The target is an inhibitor I9 domain-containing protein from Pentapetalae, possibly one domain of a longer chain. The I9 family is best known from propeptides that fold and inhibit subtilisin-like proteases.

Target sequence: MQVYIAYMGALPEKASYSPMSHHQNILQEVIELSSVEDSLVRSYGRSFNGFAAKLTESERDKLAGEIYKLI

The site centers on an exposed target strand, Gln2 to Tyr7. On one side lies a greasy helix face with Leu63, Ala64, Ile67 and Tyr68; on the other, Val41 to Phe48, a stretch that carries Arg42 and Arg46. Lys54 and Arg60 add more positive charge.

The binder is a 90-residue minibinder. Its strand 1 (Lys34 to Asp40) pairs backbone to backbone with the target strand, while its helix 1 lies over Tyr7, Tyr44 and Phe48.

Starting binder: NGFNVDSDEYDADEAIRELLKRLGNLFKKYGPMKAFIVVDEEDYDKIYKEDVEKIYDEVAKKLEENGGKNIEFEVELSNGKKVRIIIEKL

Predicted complex (target, then binder):
Amino acid sequence: MQVYIAYMGALPEKASYSPMSHHQNILQEVIELSSVEDSLVRSYGRSFNGFAAKLTESERDKLAGEIYKLI
Amino acid sequence: NGFNVDSDEYDADEAIRELLKRLGNLFKKYGPMKAFIVVDEEDYDKIYKEDVEKIYDEVAKKLEENGGKNIEFEVELSNGKKVRIIIEKL
Repeated sequence: MQVYIAYMGALPEKASYSPMSHHQNILQEVIELSSVEDSLVRSYGRSFNGFAAKLTESERDKLAGEIYKLI
Repeated sequence: NGFNVDSDEYDADEAIRELLKRLGNLFKKYGPMKAFIVVDEEDYDKIYKEDVEKIYDEVAKKLEENGGKNIEFEVELSNGKKVRIIIEKL
């Protein structure tokens, strides 16, 4: 199992944006064997947008596809 | 003592946060980019400040050499283990 540390860019300017919720939704789309709670290591949302998560190789490949859609 | 053996969590988390913040500032020179750092679970808590500096310097060098295009490479940590760095232009 590897930790995948993602830098996603600057925080959206919208006051309603929740980094934690967004990161959990991304992981929910790719997690196959574990839960989001067990996979999510850290959510970054103060100075920049990013997260760290424990992923299988298959889940990592799915994550790459999903991030393309979110940009 | 000022070192306190429980510094483990703060050191690694602070180091990673500093790295991502510095990378974000670096990316301003090239436009929007995303980054992924892939590390074995056992090595996640062993990323120290000297590792952050090494990773940053390598990324900065490679982006300058290729003009801000996509890069993927490995960096050897101070403990001899490797992390994979993936930088992609948005």

Structures and outcomes alike are computed, not measured, so experiments could tell a different story. Each candidate below is compared with the incumbent, the best design so far.

Q: At the start, binder Asp13 on helix 1 forms a salt bridge with target Arg42, and binder Lys34 on strand 1 lies against target Ile67. What happens with Asp13Tyr + Lys34Tyr?

A: This candidate is computed to be neutral, and the incumbent stays. Tyr13 gives up the salt bridge and rests on target Val41 instead. Tyr34 keeps Ile67 and adds Tyr68. A lost charge pair and a gained aromatic contact may roughly cancel.

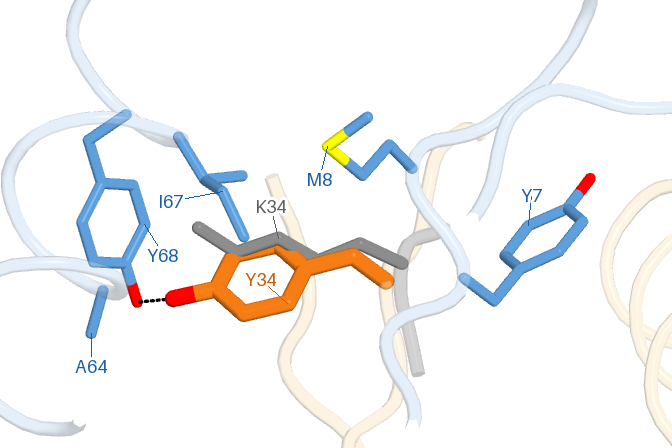
Lys34Tyr on the binder, old side chain gray and new one orange, with target Ile67 and Tyr68 in blue. Throughout, dashed lines are the polar contacts of just the one model drawn; the text counts only contacts that most of the models share.

Q: Now stay on strand 1 with Lys34Glu + Ala35Ser + Phe36Leu. How does a strand with one acid, one small polar residue and a smaller greasy one fare?

A: It is computed to be unfavorable, so the incumbent is kept. Glu34 has only a faint contact with target Tyr7 and Ile67. Leu36 still covers Tyr4 and Ala6 but loses Ile67, and Ser35 keeps its backbone bond to Tyr7. The likely reason is less greasy contact with the target helix, though the three substitutions cannot be separated.

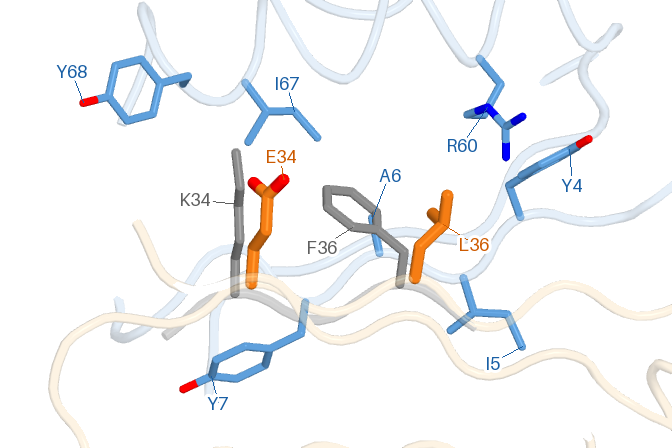
Phe36Leu and Lys34Glu on the binder, beside target Tyr4, Ala6 and Ile67.

Q: Binder Phe27, on helix 1, packs against target Tyr7. Met33 grazes the same tyrosine, and Ile86 on strand 3 has no steady contact. What does Phe27Trp + Met33Ala + Ile86Val do?

A: The result is computed to be unfavorable; the incumbent does not change. Trp27 still packs on Tyr7, Ala33 still grazes it, and Val86 remains out of contact. These contacts do not explain the drop.

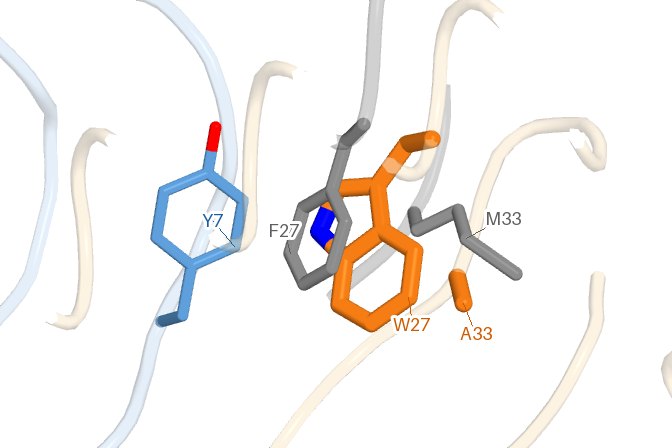
Phe27Trp and Met33Ala on the binder, around target Tyr7.

Q: Leu20, on helix 1, covers target Ile5, Tyr7, Tyr44 and Phe48, while binder Tyr44, in a loop, sits among Val3, Ile5, Val41 and Ala52. Can Leu20Phe + Phe27Ile + Tyr44Leu reshape this greasy core?

A: The candidate is computed to be neutral, and the incumbent holds. Phe20 loses target Tyr44 but keeps the rest, and Ile27 still meets Tyr7. Leu44 reaches only Ile5 and Arg42. Small gains by neighboring binder residues may offset that loss.

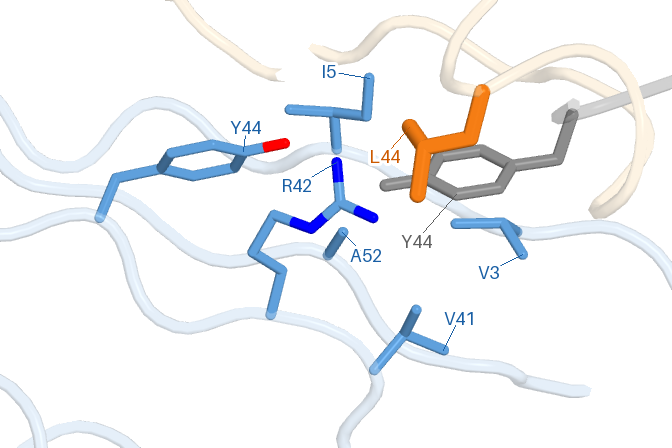
Tyr44Leu on the binder, near target Val3, Ile5, Val41, Arg42 and Ala52.

Q: What about Asn1Gly + Asn4Asp + Lys34Ile, which pairs two substitutions in the untethered N-terminal loop with a greasy residue at strand position 34?

A: This one is computed to be favorable and becomes the new incumbent. Ile34 holds the contact with target Ile67, and nearby binder Phe36 now also reaches Leu63. Gly1 and Asp4 touch nothing steadily. A greasy side chain plausibly suits this greasy patch better than a charged one, but the credit remains shared.

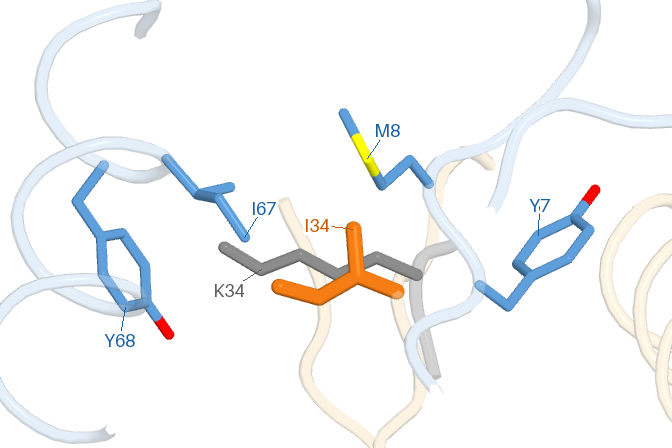
Lys34Ile on the binder, facing target Ile67 and Tyr68.

Q: Does the charge at position 13 matter? Asp13Asn + Ile86Leu removes it, and also alters a strand 3 residue that only grazes target Arg60.

A: The change is computed to be neutral; the incumbent remains. Asn13 loses the salt bridge yet still lies against Arg42. Leu86 no longer touches the target, and binder Phe36 loses Leu63. Asparagine's polar side chain may partly make up for the missing charge.

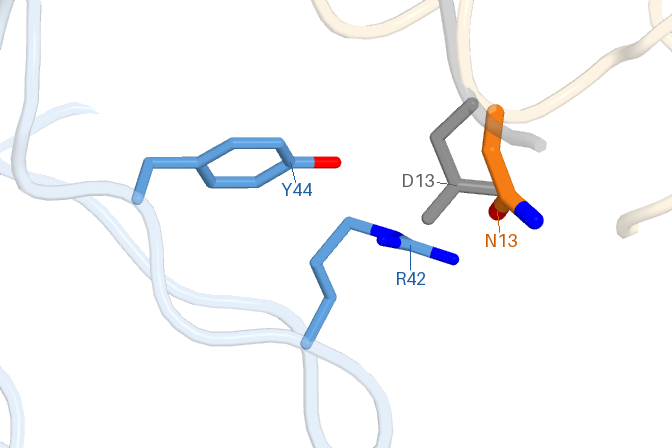
Asp13Asn on the binder, beside target Arg42 and Tyr44.

Q: Leu20Ile + Ala35Val puts branched side chains on helix 1 and strand 1. Do they fit?

A: They are computed to be favorable together, and the pair is carried forward. Ile20 keeps target Ile5, Tyr7 and Phe48 but drops Tyr44. Val35 preserves the backbone bond to Tyr7. Branched residues generally suit strands, which may help at 35, although no candidate tests it alone.

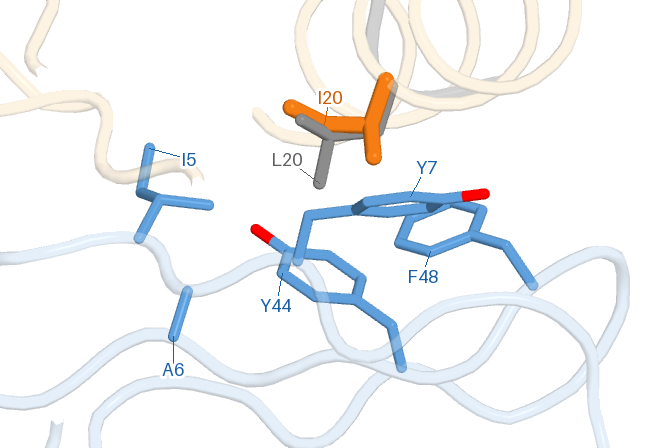
Leu20Ile on the binder, over target Ile5, Tyr7, Tyr44 and Phe48.

Q: In the incumbent, binder Phe36 spans target Tyr4, Ala6, Arg60, Leu63, Ala64 and Ile67, and binder Glu41, in a loop, bridges to Lys54. What follows from Ile20Trp + Phe36Leu + Glu41Ile?

A: The combination is computed to be strongly unfavorable, and it is set aside. Trp20 gains Ala6, but Leu36 retains only Ala6 and Ala64. Ile41 loses both the salt bridge and a backbone bond with Met1. The smaller side chain at 36 and the missing charge at 41 are both plausible causes.

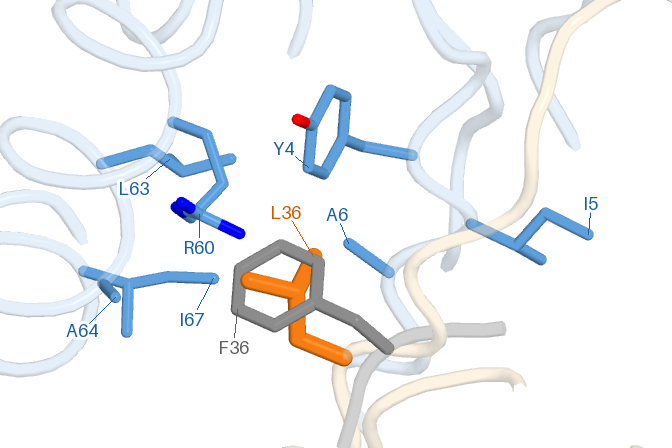
Phe36Leu on the binder, against target Tyr4, Arg60, Leu63, Ala64 and Ile67.

Q: Suppose the loop grows greasier and bulkier, with Ile20Met + Glu41Val + Tyr44Trp?

A: That is computed to be unfavorable, leaving the incumbent in place. Met20 keeps every contact of Ile20. Val41 keeps the backbone bond to Met1 but not the salt bridge with Lys54. Trp44 adds Arg42 yet loses the hydrogen bond between binder Tyr44 and target Tyr44. Lost polar pairing is a reasonable suspect.

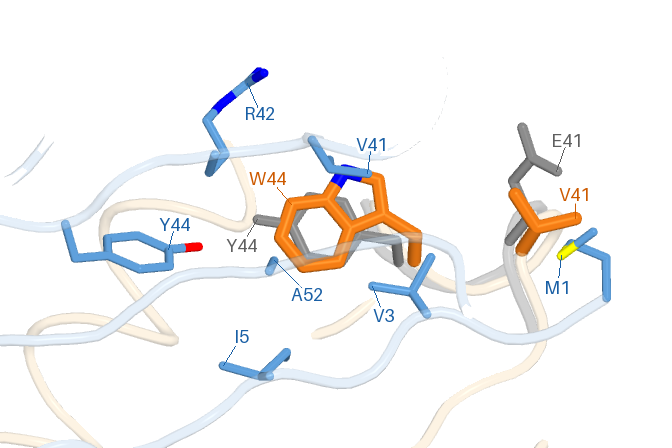
Tyr44Trp and Glu41Val on the binder, near target Met1, Val3, Arg42, Tyr44 and Lys54's neighbor strand residue Ala52.

Q: Gly24Pro + Tyr44Asp + Glu88Val touches helix 1, the loop, and a strand 3 glutamate that bridges to target Arg60. Does the complex tolerate it?

A: It is computed to be strongly unfavorable, and the incumbent stands. The model finds no reliable placement for this binder, so its new contacts cannot be read. Acidic Asp44 would be a poor match for the greasy pocket that Tyr44 fills, and proline can disrupt a helix, but the blame cannot be divided.

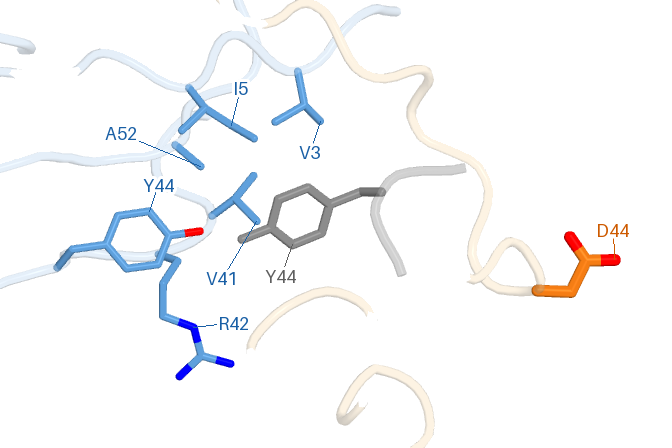
Tyr44Asp, with the variant laid onto the earlier design's pose, near target Val3, Ile5, Val41 and Ala52.

Q: How does the interface respond to Asp13Asn + Ile20Ser + Val38Pro, where Val38 is a strand 1 residue resting on target Gln2 and Tyr4?

A: The response is computed to be strongly unfavorable; the candidate is dropped. The whole binder shifts. Ser20 hydrogen-bonds to Tyr7 but packs only on Phe48, Asn13 merely grazes Ser47, and Pro38 loses Gln2. A small polar residue probably fills the greasy spot at 20 poorly, though proline in the strand may contribute as well.

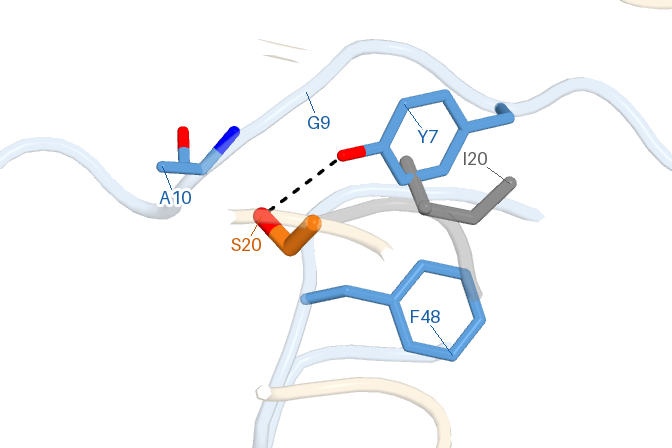
Ile20Ser, with the old binder laid onto the new pose, near target Tyr7 and Phe48.

Q: Lys21, on helix 1, lies against target Ser47, and Val35 pairs with Tyr7. Is there room for larger greasy side chains, Lys21Phe + Val35Ile?

A: The swap is computed to be unfavorable, so the incumbent stays. Phe21 has only light contact with Ser47 and Phe48, while Ile35 keeps the backbone bond. The added bulk seems to earn little new contact.

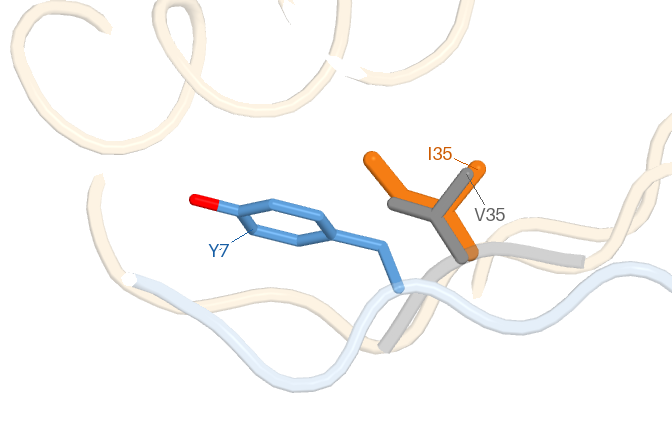
Val35Ile on the binder, beside target Tyr7.

Q: Asp11Pro + Ile20Leu + Glu72Asp restores leucine at 20 and places a proline early in helix 1. Glu72 lies away from the target. What changes?

A: The set is computed to be favorable and becomes the incumbent. Leu20 packs on Tyr7 and Phe48 but no longer on Ile5. The N-terminal loop now engages: binder Asp4 and Asp6 both form backbone bonds with target Ser43, and Asp6 lies against Arg42. These new loop contacts may account for the gain, but which substitution brings them is unresolved.

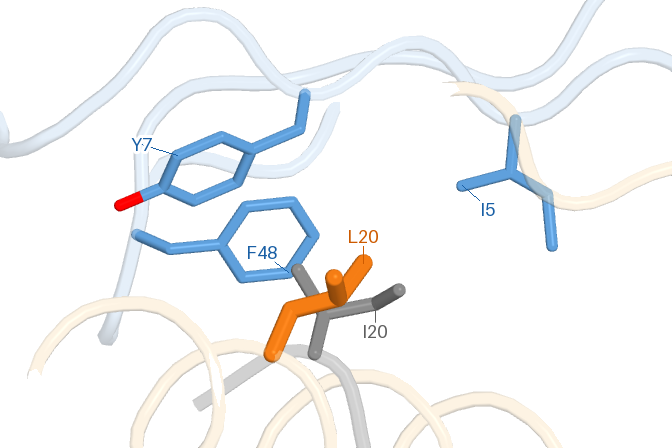
Ile20Leu on the binder, over target Ile5, Tyr7 and Phe48.

Q: Ile16, on helix 1, touches target Ile5, Tyr44 and Phe48, and Leu90, at the C-terminus, touches Tyr68 and Ile71. Where does Ile16Val + Phe27Asn + Leu90Tyr lead?

A: It leads to a result computed to be unfavorable, and the incumbent is retained. Val16 reaches only Ile5, Asn27 just grazes Tyr7, and Tyr90 loses Ile71. Less greasy surface against the target is the simplest explanation.

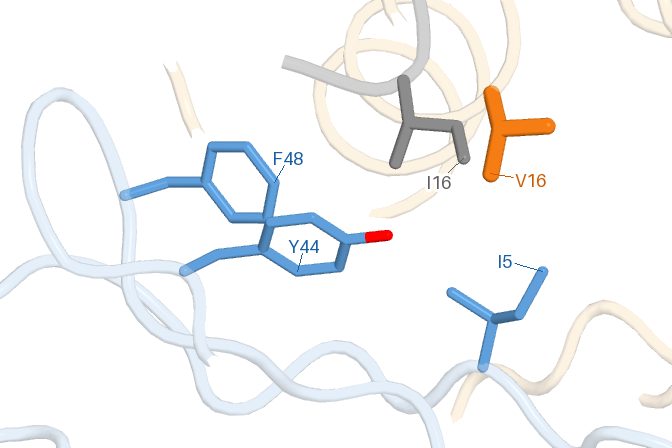
Ile16Val on the binder, near target Ile5, Tyr44 and Phe48.

Q: Asp4Gln + Asp13Glu keeps the charge at 13 on a longer side chain but removes it at 4. Is that a fair exchange?

A: The exchange is computed to be strongly unfavorable; the incumbent is unchanged. Glu13 still bridges to Arg42 and even adds Tyr44. Gln4, however, loses its bond to Ser43, and Asp6 lets go of Ser43, Arg42 and Tyr44. The loop's detachment is the likely cause, whichever substitution sets it off.

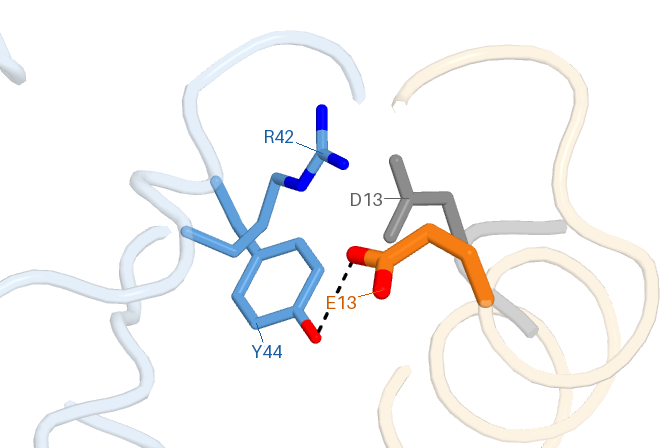
Asp13Glu on the binder, beside target Arg42 and Tyr44.

Q: Binder Asp6 and Asp8 both form salt bridges with target Arg46. What do Asp6Ala + Asp8Asn + Glu41Asp reveal?

A: Together they are computed to be unfavorable, and the incumbent is not replaced. Ala6 and Asn8 lose steady contact, and Asp4 loses its bond to Ser43. Asp41 keeps Met1 and the Lys54 salt bridge but gives up Val3. Fewer negative charges facing Arg46 probably weaken the predicted fit.

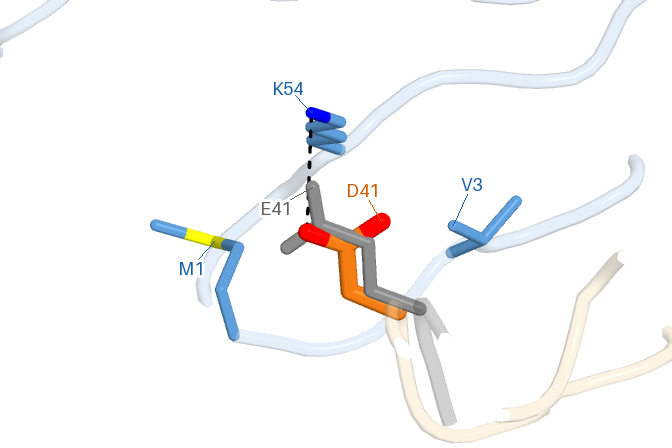
Glu41Asp on the binder, near target Met1, Val3 and Lys54.

The best design overall is therefore the one carrying Asn1Gly, Asn4Asp, Asp11Pro, Lys34Ile, Ala35Val and Glu72Asp, with Leu20 as at the start. It is computed to be far more favorable than the starting binder, and its predicted interface is confident.

Final binder: GGFDVDSDEYPADEAIRELLKRLGNLFKKYGPMIVFIVVDEEDYDKIYKEDVEKIYDEVAKKLEENGGKNIDFEVELSNGKKVRIIIEKL

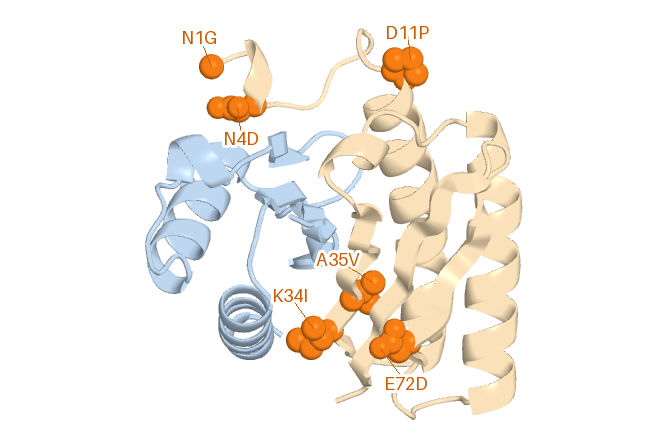
The whole final complex, target pale blue and binder pale orange, with side chains that differ from the start shown as orange spheres.

What does this target want from a binder? The predictions favor a strand that pairs with target residues Met1 to Tyr7, with greasy residues at 34 and 36. Phenylalanine at 36 covers the helix face broadly, and both candidates with leucine there do worse, always in company. At 35, valine appears in a favorable set, while serine and isoleucine appear in unfavorable ones.

On helix 1, position 20 favors a medium-sized greasy side chain. Leucine and isoleucine each arrive in a favorable set, so neither is clearly preferred; serine looks risky. At 27, a greasy residue facing Tyr7 seems sensible, though tryptophan brings no visible benefit.

Near Arg42 and Arg46, the predictions favor acids at 4, 6 and 8, which help hold the N-terminal loop in place. Aspartate at 13 fits too, but two candidates without it are neutral. Glutamate at 41 matches Lys54, and all three replacements there sit in unfavorable sets. Tyrosine at 44 fills its pocket well; leucine is tolerated in one combination, whereas aspartate is best avoided. Above all, avoid shrinking the greasy contacts or stripping acids that face the arginines. Most of these lessons come from substitutions made together, so they are guides, not proofs.